# Redesigning a minibinder against a polysaccharide biosynthesis domain-containing protein

The target is a polysaccharide biosynthesis domain-containing protein from Pancrustacea.

Target sequence: MKGRIEECGAGAIAAEGVLSRPAEEFMNDSNIEELWLMRAIDHSVVHFNLLCSVDPAHLNLSSQDDVIYYKFREKFPNLRVDCVSDDILKNEVAKGEWRQFCEGFKGIIEDYNFATLLRLDSSGEYTEENTTLVPRIQFLAIEVARNREGCNHVKPPPQPCHS

Starting binder, a minibinder of 82 residues: SSAAERYAERLRARVAELRASDAPGAAPELEVFEELLEIFEEMMEEGRHNPEVKEIAEQFGRASAAEKVLLILRFLEIMREQ

Structure prediction before any mutation:
């Protein structure tokens, strides 16, 4: 029997462990969601800071980047990664294909399905219009590909004036 | 009290609960809720002077987790522009 805290997807973070417990023990299910949302936001801040501070071509996102990239391009040889959309990533056909890809990393990447923020356009920042929630492995596949295929040459933002 | 104030009180209550707990997961969870509370209190303070931010704070208490992420991103974007 395993705890099921690490399953995720936007609004679909798995509550199956929660639903299997007595209702009186679940005083506030929103606390679980708030943990996931904050972890996803913190991760995006770290990721963007790394993109701005190191050459993305030399940025490693996981210990399994080579395997992830190889299998990603084996399964998605023609998917453009410089700019993606919810329509491209989350239509019914795409969901099926990504599910197969992601399940191939169960037991290899412990947090493979955690909710993770992904920029839609790699030339932009994590803004409301340029961000979607995806499983961690989908983030890794696309962002490793972006790094290796030269899509992540993001200029540092202008430094703010302090007054 | 407004929806934003009720949500802030809920976060403060959760933080107090976690600070009082010696359960094994309490300390890492406390760090997360303290960060969220800090962001939300900043959002409420800026909302006193910025109607767009005030609206973000009021929506936050009714929002799904995915919507809360987008609201935080919009807030951070506004603060960066100032």
């Amino acid at each position: 029997m395993k705890g099921r805290i690490e399953e995720c997807g936007a609004g679909a973070i798995a509550a199956e462990g929660v639903l299997s417990r007595p209702a009186e023990e679940f005083m506030n299910d929103s606390n679980i969601e708030e943990l996931w949302l904050m972890r996803a936001i913190d991760h995006s801040v770290v990721h963007f800071n790394l993109l701005c501070s190191v050459d993305p071509a030399h940025l490693n996102l996981s210990s399994q980047d080579d395997v992830i990239y190889y299998k990603f391009r084996e399964k998605f040889p023609n998917l453009r990664v410089d700019c993606v959309s919810d329509d491209i990533l989350k239509n019914e056909v795409a969901k099926g294909e990504w599910r197969q890809f992601c399940e191939g990393f169960k037991g290899i990447i412990e947090d493979y399905n955690f909710a993770t923020l992904l920029r839609l356009d790699s030339s932009g920042e994590y803004t409301e219009e340029n961000t979607t929630l995806v499983p961690r492995i989908q983030f890794l596949a696309i962002e490793v590909a972006r790094n290796r295929e030269g899509c992540n040459h993001v200029k540092p933002p202008p430094q703010p004036c302090h007054s | 009290s407004s929806a934003a104030e009720r949500y802030a009180e809920r976060l403060r209550a959760r933080v107090a609960e976690l600070r009082a707990s010696d359960a094994p997961g309490a300390a890492p969870e406390l760090e997360v809720f303290e960060e969220l509370l800090e962001i939300f209190e900043e959002m409420m303070e800026e909302g006193r002077h910025n109607p767009e931010v005030k609206e973000i704070a009021e929506q936050f208490g009714r929002a799904s987790a995915a919507e809360k992420v987008l609201l935080i991103l919009r807030f951070l974007e506004i603060m960066r522009e100032q």

Every structure and every outcome described here comes from computation; no assay has tested whether any of these designs binds.

## E67R

E67 sits on helix 4 of the binder and has no lasting contact with the target in the starting design. The substitution reverses its charge, from acidic to basic.

The E67R mutant shows improved predicted binding to the target, and it becomes the current lead. R67 now forms a salt bridge with the target's E128. Some contacts disappear elsewhere: Y7 against E34, the R10 hydrogen bond to S30, and L73 against E128. The likely reason for the net gain is charge, since a basic side chain suits an acidic neighbor that a glutamate would repel.

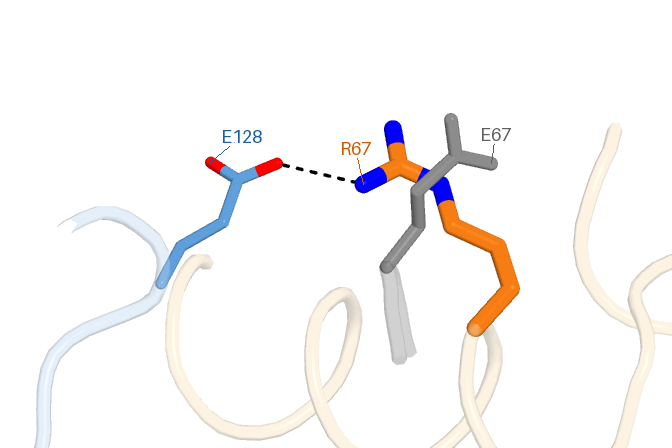
Close-up of E67R with the target's E128; the old side chain is gray, the new one orange and the target blue. Each close-up shows one of several predicted models, with close polar atoms joined by dashes; the text follows the consensus of the predictions, so the two can differ.

## E35R

E35 is on binder helix 2, where it lies against the target's M38 with its negative charge uncomfortably near another, the target's D42. Arginine reverses the charge here too.

The short version for E35R: likely no change in binding. The current lead stays as it was, with E35 in place. R35 keeps the contact with M38 and turns the repulsion from D42 into a salt bridge. That looks favorable on paper, and the contacts don't explain why the prediction fails to move.

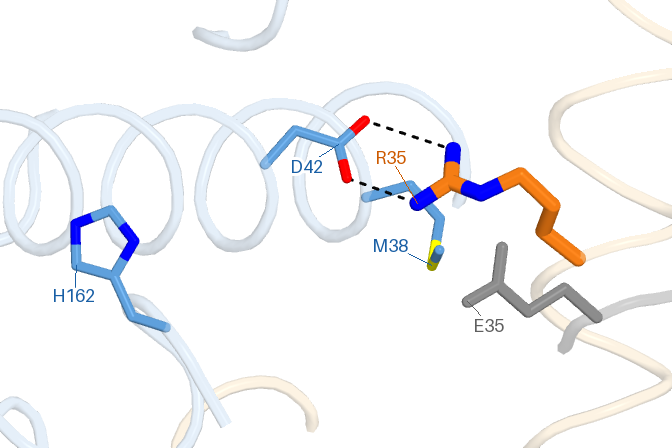
Close-up of E35R with the target's M38, D42 and H162.

## E35R with L76R

This double mutant repeats E35R and adds a second arginine on helix 4, in place of L76. In the current lead, E35 again touches M38 and sits near D42, while L76 makes no lasting contact with the target.

For binding to the target, the pair is predicted to be beneficial, and both substitutions are carried forward. R35 once more rests on M38 and pairs with D42. R76 only grazes the target's I41 and V45. Because E35R alone is predicted to be neutral, the gain seems to need L76R, either by itself or in combination; L76R is never tried alone, and its light contacts say little about how it would help.

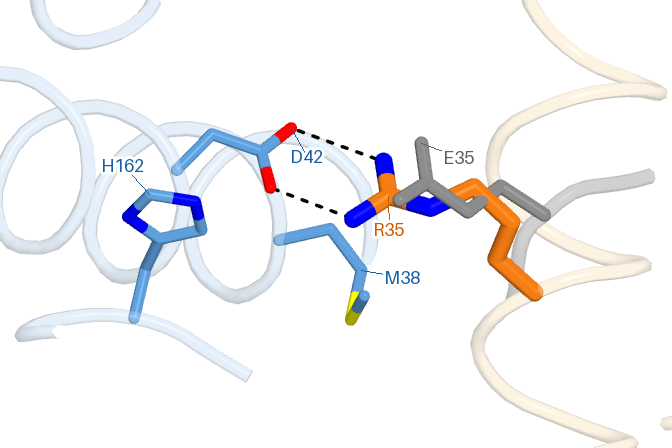
Close-up of E35R in the double mutant, with the target's M38, D42 and H162.

## K54R

K54 is on binder helix 3, away from the target. The substitution exchanges one basic side chain for another.

Think of K54R as a neutral edit for predicted binding; the current lead keeps K54. Arginine at this position doesn't reach the target either. With the charge conserved and no contact made or lost, there is little here for the interface to feel.

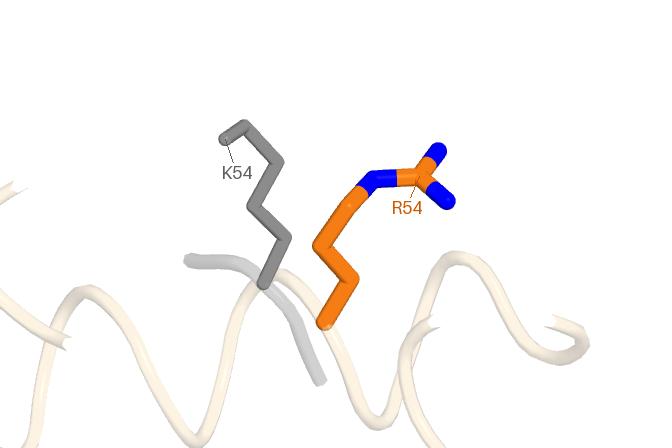
Close-up of K54R, with no target residue close enough to be drawn.

## P28H with I72F

P28, on helix 2, has no lasting contact with the target. I72, on helix 4, is buried against the target's L37 and I41. The mutant puts histidine at the first position and phenylalanine at the second.

This mutant is predicted to bind the target about as tightly as the current lead, which is retained. H28 still makes no lasting contact. F72 keeps I41 but gives up L37, while R76 gains a hydrogen bond to the backbone of the target's Y126. A plausible reading is that one greasy side chain replaces another at position 72, with small gains and losses that roughly cancel.

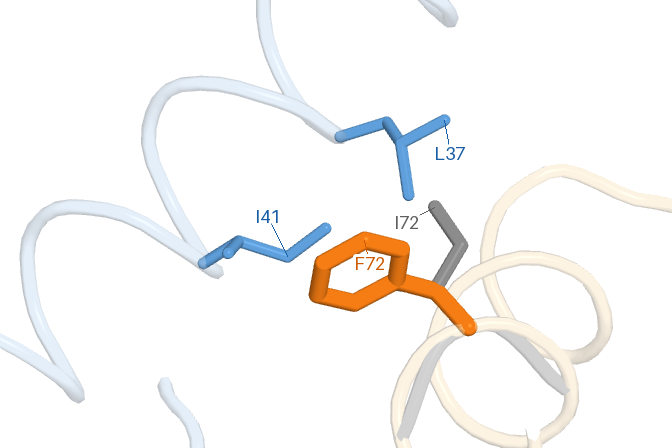
Close-up of I72F with the target's L37 and I41.

## A66G

A66 is on helix 4 and lightly touches three hydrophobic residues of the target: L19, W36 and L133. Glycine removes its methyl group.

The A66G mutant's affinity for the target is estimated to be close to that of the current lead, so A66 stays. G66 still brushes W36 and L133 but loses L19. The contact was slight to begin with, which probably explains why trimming it costs so little.

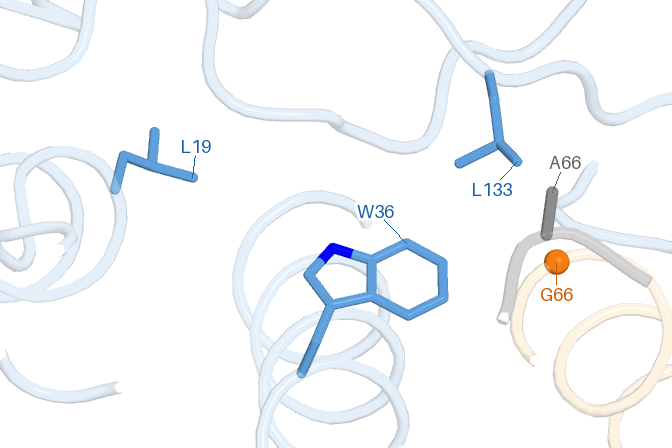
Close-up of A66G with the target's L19, W36 and L133.

## R14K with A63S

R14, on helix 1, makes faint contact with the target's N31. A63, in the loop before helix 4, makes equally faint contact with A23. The mutant carries lysine at 14 and serine at 63.

The R14K, A63S mutant shows unchanged predicted binding to the target, and neither substitution is kept. K14 engages N31 more fully, adding a hydrogen bond, while S63 loses its touch on A23. The extra contact with N31 appears to be worth little, though a small cost from S63 could be masking a small benefit.

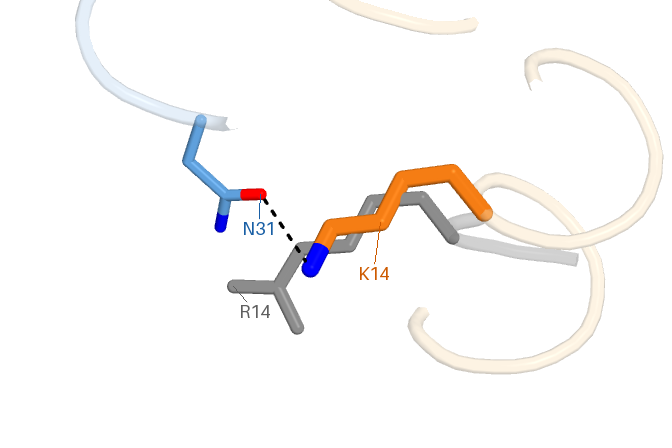
Close-up of R14K with the target's N31.

## F33Y with A66G

F33 is on helix 2, its ring set against the target's N31, E34 and L35. A66 lightly touches L19, W36 and L133, as before. Here tyrosine replaces the phenylalanine and glycine replaces the alanine.

The short version for F33Y with A66G: likely no change in binding, and the current lead stands. Y33 keeps all three of the phenylalanine's neighbors and adds hydrogen bonds to N31 and to its backbone. G66 again loses L19. Since A66G is predicted to be neutral alone, the new hydroxyl seems to bring no clear advantage, perhaps because polar groups at this site are already satisfied by water.

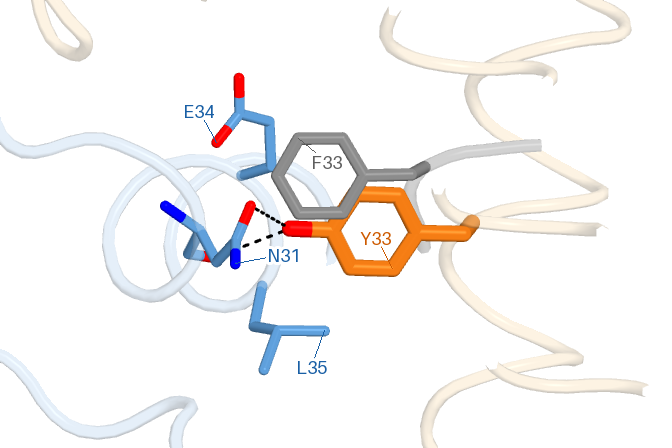
Close-up of F33Y with the target's N31, E34 and L35.

## E29M

E29 sits on helix 2 and lies along the target's L35. Methionine swaps its charge for a flexible hydrophobic side chain.

For binding to the target, E29M is predicted to be neutral, and E29 remains in the current lead. M29 holds on to L35 and reaches the binder's own F26. The binder also shifts its pose on the target, so the comparison isn't purely local. The contacts don't show what offsets the better match between methionine and leucine.

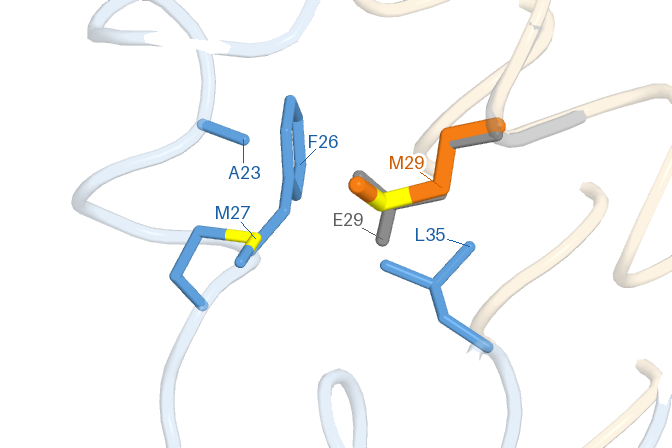
Close-up of E29M, with the old binder laid onto the new pose and the target's A23, F26, M27 and L35 drawn.

## R14M

R14 returns, this time by itself, with its faint contact to the target's N31. Methionine removes the positive charge.

Think of R14M as a neutral edit for predicted binding; R14 stays. M14 settles more firmly against N31, yet nothing improves. A hydrophobic side chain gains little from a polar asparagine, and the loss of charge seems to cost little either.

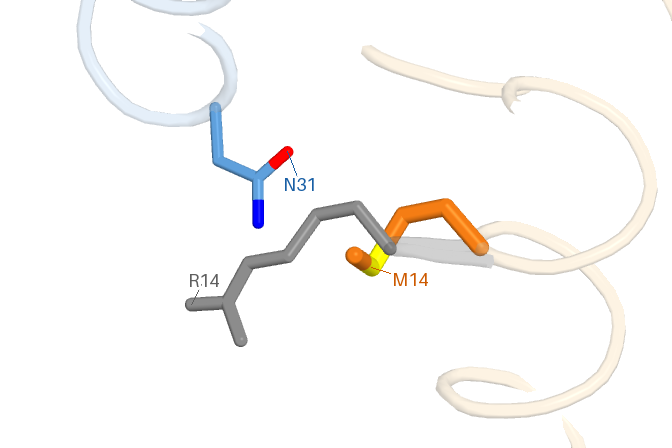
Close-up of R14M with the target's N31.

## L73W

L73, on helix 4, nestles against the target's T127 and T131. Tryptophan puts a much larger aromatic ring in the same place.

The L73W mutant is predicted to bind the target far less tightly than the current lead, and L73 is kept. W73 actually touches more of the target, adding L117 and Y126 to the two threonines, and V69 gains I41. But R74 loses E128, and E77 loses both T127 and its hydrogen bond to the backbone of E128. The ring is probably too bulky for this spot, displacing neighbors that were already well placed.

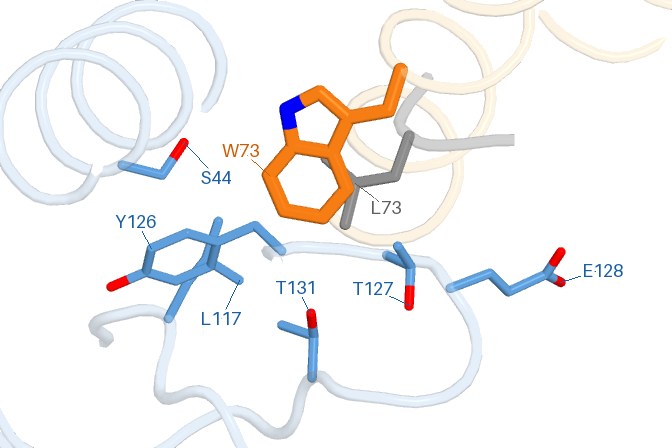
Close-up of L73W with the target's S44, L117, Y126, T127, E128 and T131.

## L70A

L70 is on helix 4, one turn before L73, and lies against the target's E128 and T131. Alanine cuts the side chain short.

The L70A mutant's affinity for the target is estimated to be lower than that of the current lead, so L70 remains. A70 only grazes E128 and no longer meets T131. The lost hydrophobic bulk is the likely cause.

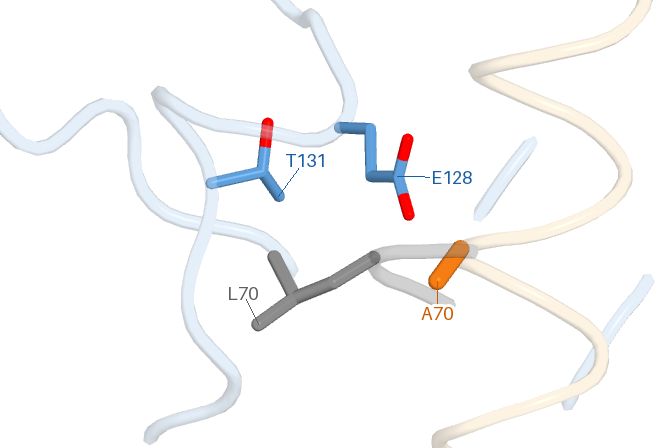
Close-up of L70A with the target's E128 and T131.

## F33N

F33 on helix 2, with its ring against N31, E34 and L35 of the target, is now replaced by a small polar asparagine.

The F33N mutant shows unchanged predicted binding to the target, and F33 stays in the current lead. N33 loses N31 and merely skims E34 and L35. Together with the tyrosine result, this suggests that the ring contributes less than its contacts imply.

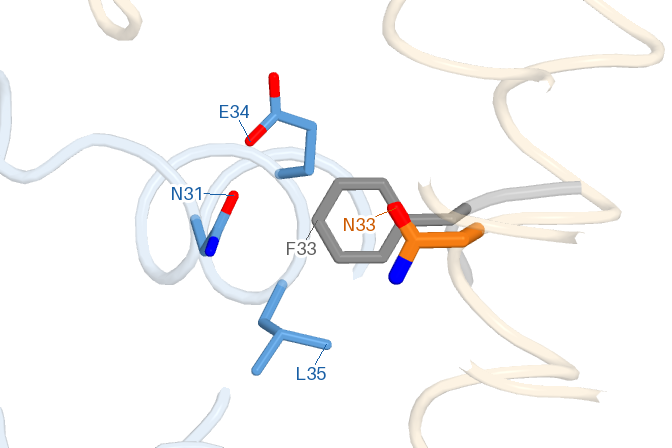
Close-up of F33N with the target's N31, E34 and L35.

## S64D

S64 lies in the loop leading into helix 4 and lightly touches the target's R21 and A23. Aspartate introduces a negative charge near that arginine.

The short version for S64D: likely no change in binding, and S64 is retained. D64 makes no lasting contact, not even with R21. The opposite charges evidently don't pair in the model, so the substitution has little to offer.

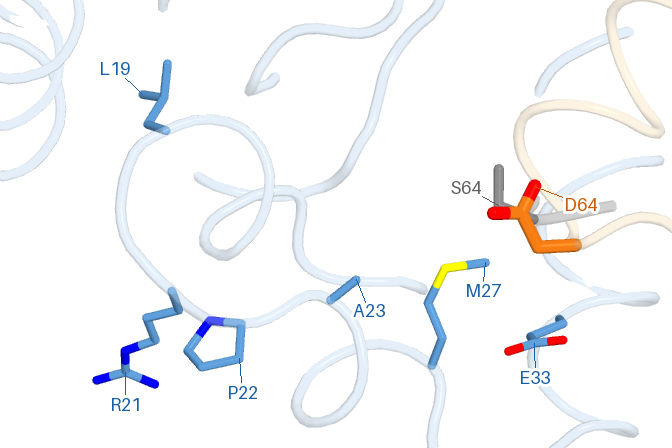
Close-up of S64D with the target's L19, R21, P22, A23, M27 and E33.

## E29H with A65N

E29 on helix 2 touches the target's L35, and A65 on helix 4 sits against E33 and W36. The mutant places histidine at 29 and asparagine at 65.

For binding to the target, this pair is predicted to be detrimental, and neither substitution is kept. H29 still meets L35, and N65 still meets E33 and W36, so the contacts don't explain the drop. Nor can it be assigned to one residue. Position 29 accepts methionine without predicted loss, but that says little about histidine.

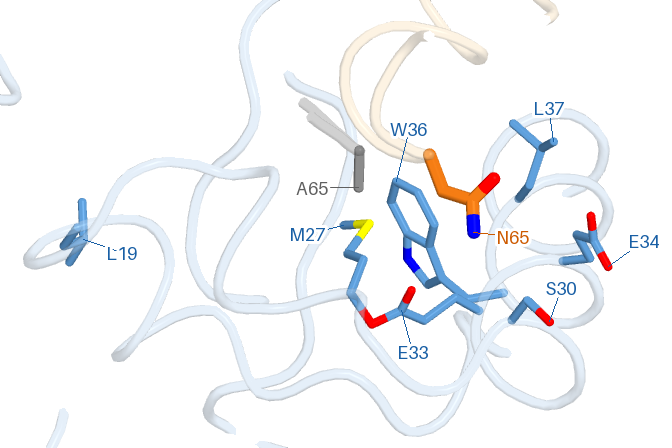
Close-up of A65N with the target's L19, M27, S30, E33, E34, W36 and L37.

## S64P

S64, with its light touch on R21 and A23, is tried again, now as the rigid residue proline.

Think of S64P as a neutral edit for predicted binding; the current lead keeps its serine. P64 trades R21 and A23 for a glancing contact with E33, and V69 picks up I41. As with aspartate, changing a side chain that barely engages the target seems to matter little.

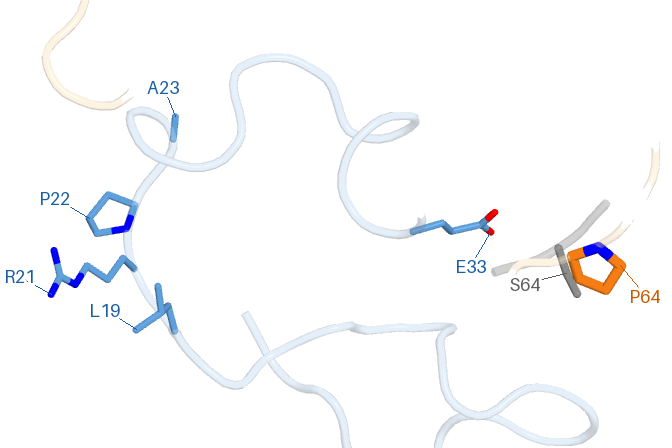
Close-up of S64P with the target's L19, R21, P22, A23 and E33.

## K68W

K68 is on helix 4, its side chain lying along the target's L37. Tryptophan replaces a long basic chain with a broad aromatic one.

The K68W mutant is predicted to bind the target far less tightly than the current lead, which keeps K68. W68 retains L37 and presses on E33 and E34 as well. More contact doesn't help here, plausibly because a bulky, uncharged ring is a poor partner for two acidic residues.

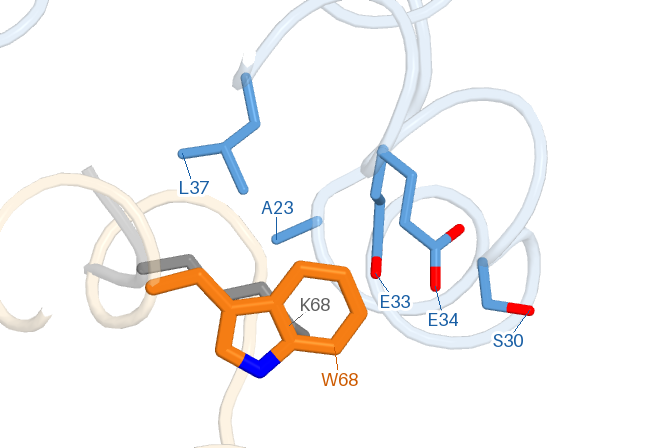
Close-up of K68W with the target's A23, S30, E33, E34 and L37.

## The final design

The best design overall is the starting binder with E67R, E35R and L76R, and it is predicted to bind better than the start.

Final sequence: SSAAERYAERLRARVAELRASDAPGAAPELEVFERLLEIFEEMMEEGRHNPEVKEIAEQFGRASAARKVLLILRFREIMREQ

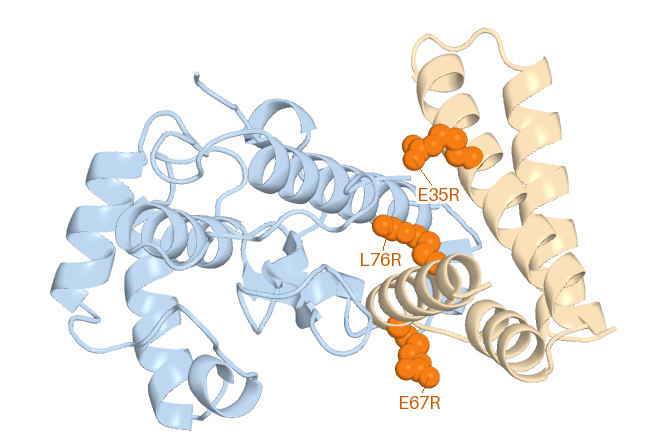
The whole final complex, with the target pale blue, the binder pale orange and the side chains that differ from the start shown as orange spheres.

## What this target wants from a binder

The modelled interface rests on two binder helices. On helix 2, V32, L36 and I39 cover the target's L35 and M38. On helix 4, V69, I72 and L73 meet a surface that includes L37, I41, L117, T127 and T131. The predictions favor hydrophobic side chains of moderate size here: L70 loses out when cut to alanine, L73 when enlarged to tryptophan, while I72 appears to tolerate phenylalanine, at least alongside P28H. V32, L36, I39 and V69 are never varied, so their importance is inferred from contacts alone.

Around this core the target is acidic, with E33, E34, D42, E125 and E128 within reach. The predictions favor basic residues facing it. R67 is the clearest case, pairing with E128. R35 pairs with D42 but is neutral alone, and its benefit appears only together with R76. K68 is best left as lysine rather than tryptophan. R74 and R80 also lie near acidic residues, E128 and E125, though neither is tested.

Other positions look permissive. R14, F33 and S64 each accept two different replacements with no predicted change, although R14K and F33Y are tested only alongside other edits. A66 tolerates glycine, and position 54, away from the interface, accepts arginine. Position 29 takes methionine, but histidine there together with asparagine at 65 is predicted to hurt, for reasons that remain unresolved.

What the predictions advise against is bulk for its own sake. Both tryptophans on helix 4 touch more of the target and rank far worse, so the number of contacts is a poor guide unless the new side chain also suits its neighbors in size and charge.